Designing a minibinder against a Chryseobacterium YD repeat-containing protein

The target was a YD repeat-containing protein from Chryseobacterium: MKKLFYISVALSLFSCSSSDDIPADTPPPPPVIQTEKAYAYGVDGVGTPNPKEFYEFTFENGNLTNVKGRFYKIFMQMEDMFFPDKITTLSYSNNKVIVSELEGVNFQGYHEYRFTMENNRPVKQEHYYVNNVTGPGSVADTKTYTYEQDKLKKIYWKFEGPGGYEYFTTYYYSNNNLIKSELIERIGGIDNKLTTITYSDFDNAANPFKKLYLLNNDLYEKSLSANNFRKKVSVTENLNPANGNIPPKTSTKIWNYKYDTNGQVLLYFPIP

The starting minibinder was: MKKYTLYPQVTKPKLDIDEDILYLDVSITAKDDDDPEDEPEPSFLSFEIEDANKKAIFELDEIIMEKIDEFIAKN

This is the structural model for those sequences.
């Protein structure tokens, strides 16, 4: 019984050798991974693994519902810091997902990101500051998602307060991997900055970030590829002559993933 | 009477996860817009915030602002 089962699998593997010039059929996508723990370094790609800095992801019925751990940008800090006890919750209904970033025990409010979903993917996000006593205020900012050929093509972000702040992001793919994005910052109707991001050094492993896409922009960006980029280069250029001569600024992030014996990414592992 | 514009910047932040203490260094530079060659040496402030994971991010920002303002008022 088991031997016949293995023979059938082996015969399937030989079928790909018979046609020389047929455009390659993409193999079936691997099963979608439910990442339950990940070192912050493995997600964010900077520094070395710290055994105390890790995310914990909780899934219920295949849906992400709870996250322990979050990066914050502290006021005036140049780099984000990881806070291991910050909680994010996700609640699901019909065509909505509500992501709540709980701020701690001493605060009087929290951040709420309300996604409108179509075909199991976001088409709109609305961000609210929610006061625990008076409830939500006005919408603070919004995102609109546009898709082409079943892939995310554009995100339009708008600040709903004063100043006319907008971001326009366009995404570019090759071989089912995100290889480039272009982000235009617009202030008061004037294009102010262009950030061009290139993604390279892809591995051949299945993407462990696929189910984490609603948590933040960086994880959404990671979820867009079939495999995992290990290098990200961002170049920011001034577009507004009124700012004077501002040289381009380049930043680079590199990921050095570990892999198990099956070639799958290890985002959480014992550190000696 | 000279008037300087002050530019605070948080540098080298560190979180001790076991103690939940956020250690912060702030560099405060001064600039006289009318005399660009007058560049005083930067001032430095170091302090700690306890229970950092239990505070909202805007609480941390408010504490940092209060420490910077308090330091500036003493100088």
């Amino acid at each position: 019984m088991k031997k016949l089962f293995y023979i059938s699998v082996a015969l399937s593997l030989f079928s790909c050798s018979s046609s020389d010039d047929i455009p390659a059929d993409t193999p079936p996508p691997p099963p979608v991974i439910q990442t339950e723990k990940a070192y912050a370094y493995g997600v964010d790609g900077v520094g070395t693994p710290n055994p105390k800095e890790f995310y914990e992801f909780t899934f219920e019925n295949g849906n992400l519902t709870n996250v322990k751990g979050r990066f914050y940008k502290i006021f005036m800090q140049m780099e984000d810091m990881f806070f291991p006890d910050k909680i994010t919750t996700l609640s699901y209904s019909n065509n909505k997902v509500i992501v709540s970033e709980l701020e701690g025990v001493n605060f009087q409010g929290y951040h709420e990101y309300r996604f409108t979903m179509e075909n199991n993917r976001p088409v709109k996000q609305e961000h609210y500051y929610v006061n625990n006593v008076t409830g939500p205020g006005s919408v603070a900012d919004t995102k609109t998602y546009t898709y082409e050929q079943d892939k995310l093509k554009k995100i339009y972000w708008k600040f709903e307060g004063p100043g006319g702040y907008e971001y326009f992001t366009t995404y570019y793919y090759s071989n089912n991997n995100l290889i480039k994005s272009e982000l235009i910052e617009r202030i008061g109707g004037i294009d102010n900055k262009l950030t061009t991001i290139t993604y390279s050094d892809f591995d051949n492993a299945a993407n462990p970030f696929k189910k984490l896409y609603l948590l933040n922009n960086d994880l959404y960006e990671k979820s867009l590829s079939a495999n995992n980029f290990r290098k990200k280069v961002s170049v920011t250029e001034n577009l507004n002559p009124a700012n004077g001569n501002i040289p381009p600024k380049t930043s680079t992030k590199i990921w050095n993933y570990k892999y198990d014996t099956n070639g799958q990414v290890l985002l959480y592992f014992p550190i000696p | 009477m000279k008037k300087y514009t002050l530019y605070p910047q948080v540098t080298k932040p560190k979180l001790d996860i076991d103690e939940d203490i956020l250690y912060l260094d702030v560099s405060i530079t001064a600039k006289d817009d009318d005399d660009p060659e007058d560049e005083p040496e930067p001032s430095f402030l170091s302090f700690e915030i306890e229970d950092a994971n239990k505070k909202a991010i805007f609480e941390l920002d408010e504490i940092i602002m209060e420490k910077i303002d308090e330091f500036i008022a003493k100088n």

All structures and outcomes here were computed, and none was confirmed by experiment.

The first variant was Ala56Gly + Leu60Phe. Binder loop residue Ala56 had rested against the target's Glu103 and Phe107, and helical Leu60 against its Phe83. The variant was predicted to bind more tightly and became the parent sequence. Gly56 only grazed the target, while Phe60 reached Tyr72 and Ile74 as well as Phe83. The larger ring probably filled this hydrophobic patch better, although neither change was tested alone.

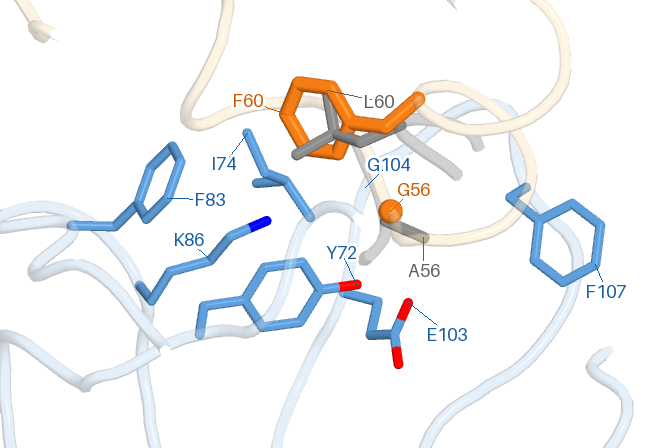
Leu60Phe + Ala56Gly near the target's Tyr72, Ile74, Phe83 and Glu103, with old side chains gray, new ones orange and target residues blue. In every panel, a dashed line is a polar contact in that particular model; the discussion ignores those that don't recur across predictions.

Leu15Tyr + Ile64Trp changed a first-strand residue lying against the target's Phe83 and a helix residue against its Phe75. This was a poorer predicted binder, and the parent sequence stayed. Both new rings kept those partners and Trp64 added Gln77, but binder Phe60 lost Phe83 and binder Val10 lost Phe75. The extra bulk may have displaced useful neighbors.

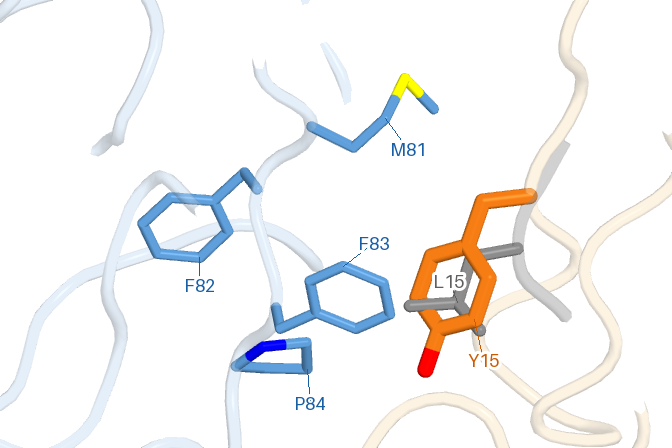
Leu15Tyr beside the target's Met81, Phe83 and Pro84.

In Phe47Ile + Asn53Gln, third-strand Phe47 had no stable target contact. Loop residue Asn53 had leaned on the target's Phe83 and Asp85 and hydrogen-bonded with Asp85 and Lys86. Predicted binding was tighter, so both changes were kept. Ile47 stayed off the interface, while Gln53 preserved the old contacts and added a hydrogen bond to the Asp85 side chain. That bond may have helped, but so may an indirect effect of Ile47.

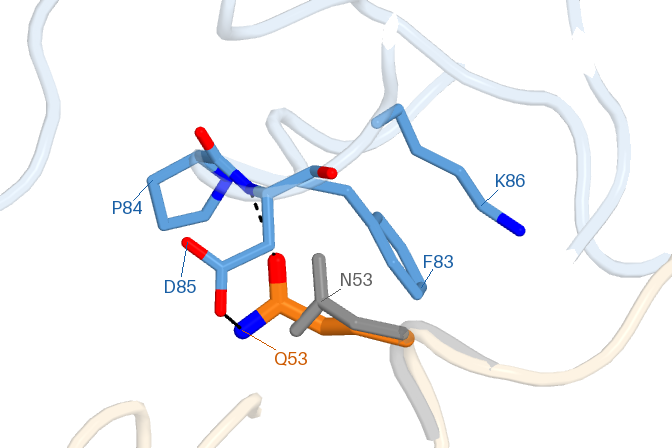
Asn53Gln beside the target's Phe83, Asp85 and Lys86.

Lys14Glu + Ala52Arg altered a strand residue that brushed the target's Met81 and a loop residue that brushed its Phe83. The variant was predicted to bind much more weakly and was dropped. It had no reliable binding arrangement, leaving the cause unclear. Arginine may have been too large for that spot, or the charge reversal unfavorable.

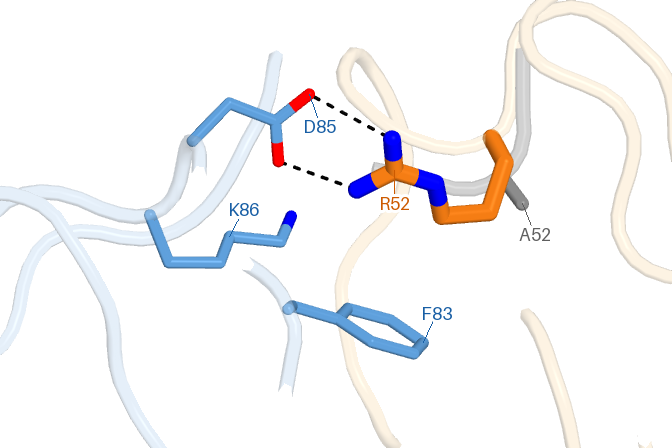
Ala52Arg near the target's Phe83, Asp85 and Lys86.

Phe60Ile + Asp61Glu changed adjacent helix residues. Phe60 had covered the target's Tyr72, Ile74 and Phe83, whereas Asp61 only skimmed Phe75. A far poorer predicted binder resulted, and it was set aside. Its placement on the target was uncertain. Losing the ring that spanned the patch was a plausible cause, though Glu61 may have contributed.

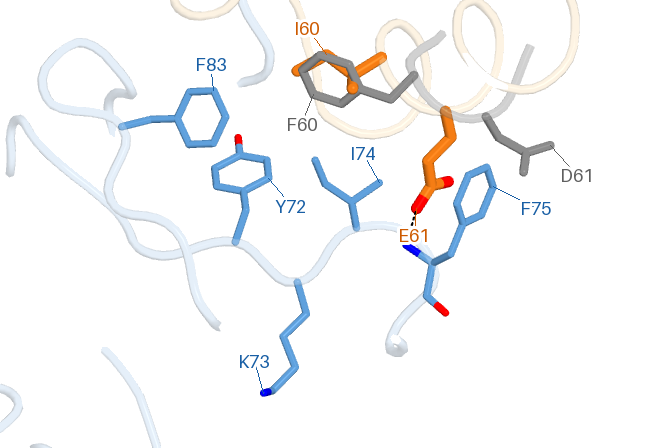
Phe60Ile + Asp61Glu near the target's Tyr72, Ile74, Phe75 and Phe83.

Next came Val10Ile + Ile57Val. First-strand Val10 had contacted the target's Phe75 and Met78, while helical Ile57 lay against Tyr72 and Lys73 and hydrogen-bonded to Tyr72 through its backbone. Predicted binding was essentially unchanged, and the parent sequence remained. Ile10 kept the same partners, and Val57 lost the packing but retained the bond. The backbone at 57 seemed to matter more than the exact side chain.

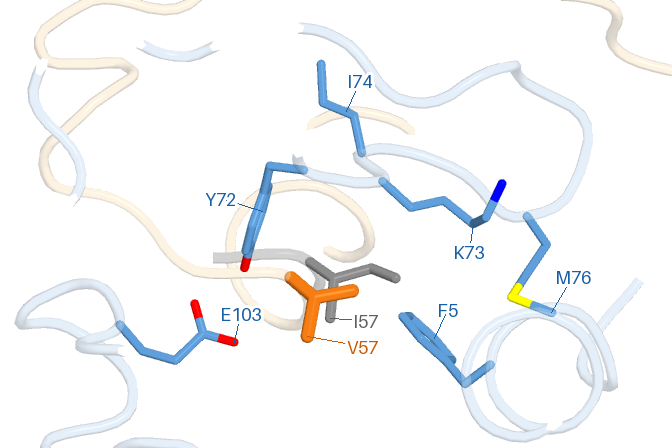
Ile57Val beside the target's Tyr72, Lys73, Ile74 and Glu103.

Pro13Ala + Val26Tyr + Gln53Asn involved first-strand Pro13, against the target's Met78 and Met81, and second-strand Val26, which had no lasting contact. Gln53 had engaged the target's Phe83, Asp85 and Lys86. This better predicted binder became the parent sequence. Ala13 kept both methionines, Tyr26 lightly touched Phe75, and Asn53 exchanged the bond to the Asp85 side chain for one to the Lys86 backbone. Binder Leu24 also gained contact with Phe75. Removing proline may have eased the strand's geometry, but the credit could not be divided. Either amide appeared workable at 53.

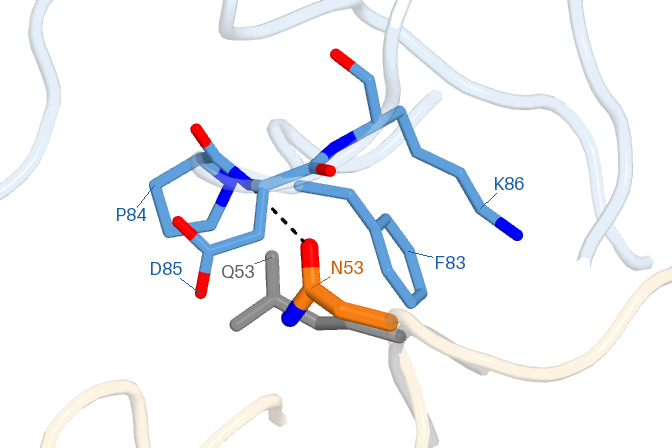
Gln53Asn beside the target's Phe83, Asp85 and Lys86.

Ala13Asn + Lys55Tyr replaced the alanine against the target's Met78 and Met81 and a loop lysine whose backbone hydrogen-bonded to its Lys86. Predicted binding was much weaker, and neither change was retained. No dependable complex emerged. A polar amide may have suited the methionines poorly, or tyrosine may have disturbed the loop.

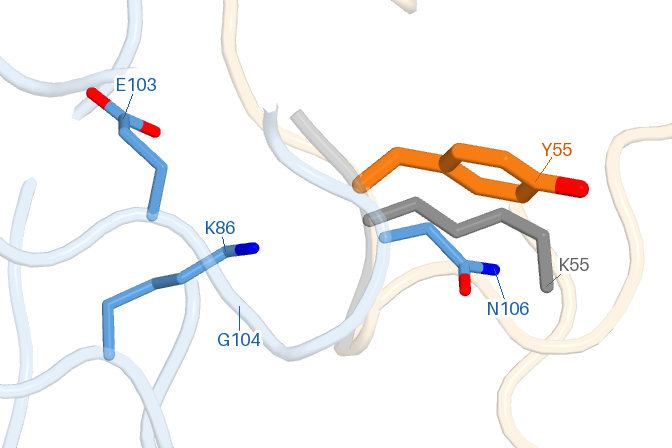
Lys55Tyr near the target's Lys86, Glu103, Gly104 and Asn106.

In Phe58Tyr + Ile64Leu, the original helix residues had rested on the target's Phe107 and Phe75, respectively. The variant was predicted to bind more weakly and was discarded. Leu64 still met Phe75, but Tyr58 left Phe107 and only grazed Gln108, and binder Ile57 lost its backbone bond to Glu103. The helix may have shifted in response to either change.

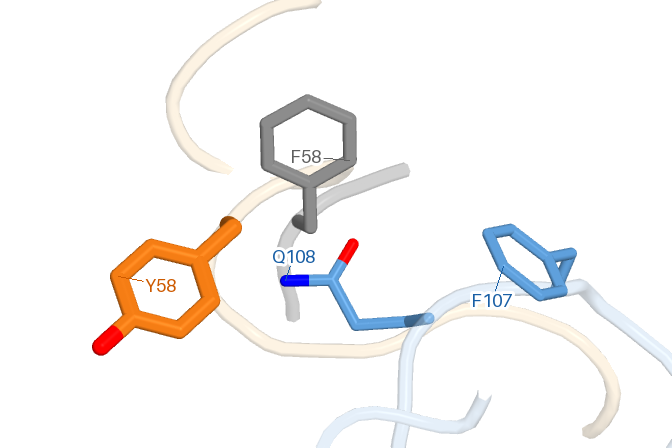
Phe58Tyr near the target's Phe107 and Gln108.

Leu24Val + Asp61Leu changed a second-strand residue touching the target's Phe75 and a helix residue that by then had no consistent contact. The pair made a better predicted binder and was carried forward. Val24 still touched Phe75 and Leu61 made no regular contact, so the contacts did not explain the gain. Valine generally favors strands and leucine helices, which might have steadied the binder's fold.

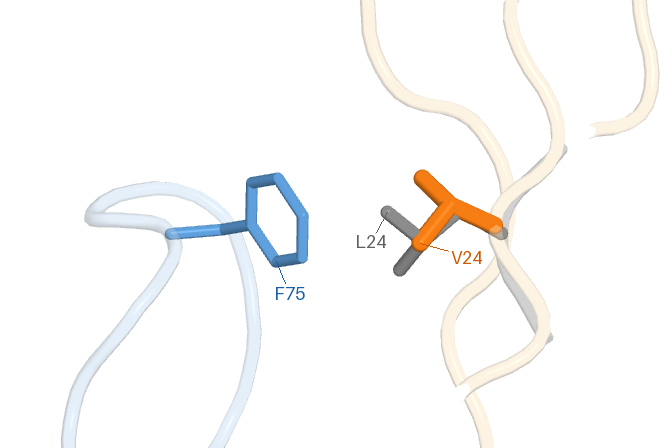
Leu24Val beside the target's Phe75.

Lys55Asp + Phe58Met + Glu59Trp altered the loop and adjoining helix. Lys55 had bonded through its backbone to the target's Lys86, Phe58 now lay against Tyr129, and Glu59 against Asn106 and Phe107. The variant was predicted to bind far more weakly, so the parent sequence stood. It could not be placed reliably. Aspartate near the target's Glu103 might have been repelled, but the other changes were also substantial.

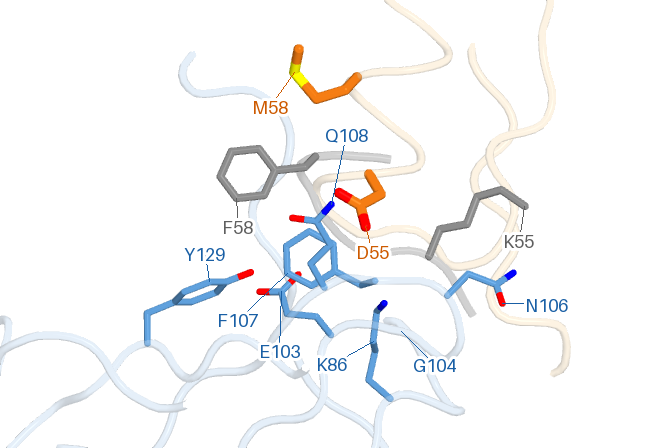
Lys55Asp + Phe58Met, laid onto the parent sequence's pose, near the target's Lys86, Glu103, Phe107 and Tyr129.

Val10Tyr + Ala52Tyr replaced the strand valine against the target's Phe75, Gln77 and Met78 and the loop alanine skimming its Phe83 and Lys86. This was a much poorer predicted binder and was not kept. No trustworthy arrangement was found. Either ring might have caused crowding, and the earlier Ala52Arg result was consistent with limited room at 52.

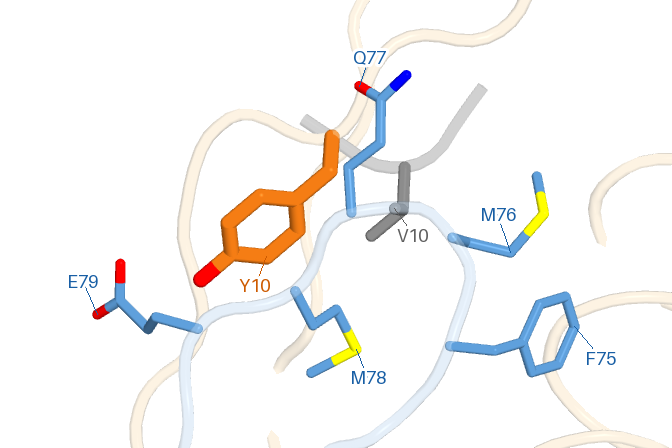
Val10Tyr near the target's Phe75, Gln77 and Met78.

Val10Thr + Lys14Arg + Lys55Arg changed that same valine, the strand lysine brushing the target's Met81 and the loop lysine bonded to its Lys86. Predicted binding weakened, and the parent sequence was retained. The arginines reproduced the lysines' contacts, while Thr10 kept Phe75 and Met78 but lost Gln77. Its hydroxyl may have suited these greasy neighbors less than valine's methyl, though the arginines could not be excluded.

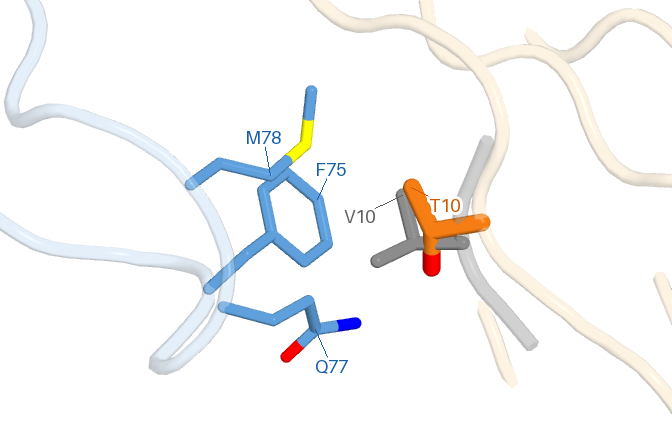
Val10Thr beside the target's Phe75, Gln77 and Met78.

In Ile57Leu + Phe58Tyr, helical Ile57 had touched the target's Ile74 and made backbone bonds to Tyr72 and Glu103, while Phe58 lay on Tyr129. Predicted binding was about the same, and the changes were not adopted. Both new residues preserved these contacts. Tyr58 was tolerated here, which cast suspicion on Ile64Leu in the earlier pairing, although the parent sequences differed.

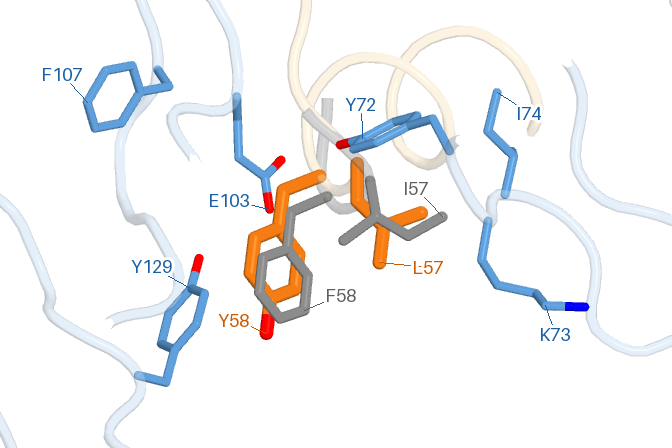
Ile57Leu + Phe58Tyr near the target's Tyr72, Ile74, Glu103 and Tyr129.

The best design was the Leu24Val + Asp61Leu variant, which also carried Pro13Ala, Val26Tyr, Phe47Ile, Ala56Gly and Leu60Phe. It was predicted to bind far more tightly than the start, with a confidently modelled interface.

Its sequence was: MKKYTLYPQVTKAKLDIDEDILYVDYSITAKDDDDPEDEPEPSFLSIEIEDANKKGIFEFLEIIMEKIDEFIAKN

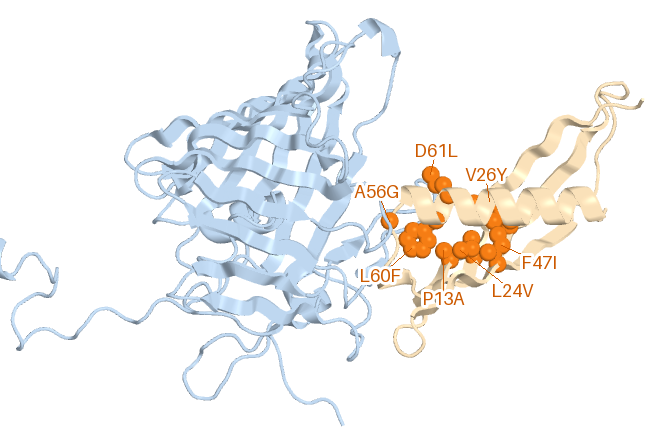
The final complex, with the target pale blue, the binder pale orange and side chains differing from the start as orange spheres.

Overall, the predictions favored well-fitted hydrophobic residues over the target's aromatic and methionine-rich surface. These were phenylalanine at binder position 60 against Tyr72, Ile74 and Phe83, isoleucine at 64 against Phe75, and an aromatic ring at 58 near Tyr129. On the strands, they favored valine or isoleucine at 10, alanine at 13, leucine at 15 and valine at 24, together covering the target's Phe75, Met78, Met81 and Phe83.

Polar contacts completed the modelled interface: an amide at binder position 53 by the target's Asp85 and Lys86, and backbone bonds from binder residues 54, 55 and 57 to its Val105, Lys86, Tyr72 and Glu103. Binder Asp18 formed a salt bridge with the target's Lys52 but was never varied. The predictions argued against bulky residues at binder positions 10 and 52, polar ones at 10 and 13, and replacing Lys55, Phe60 or Ile64, with the caution that every such change was tested alongside others.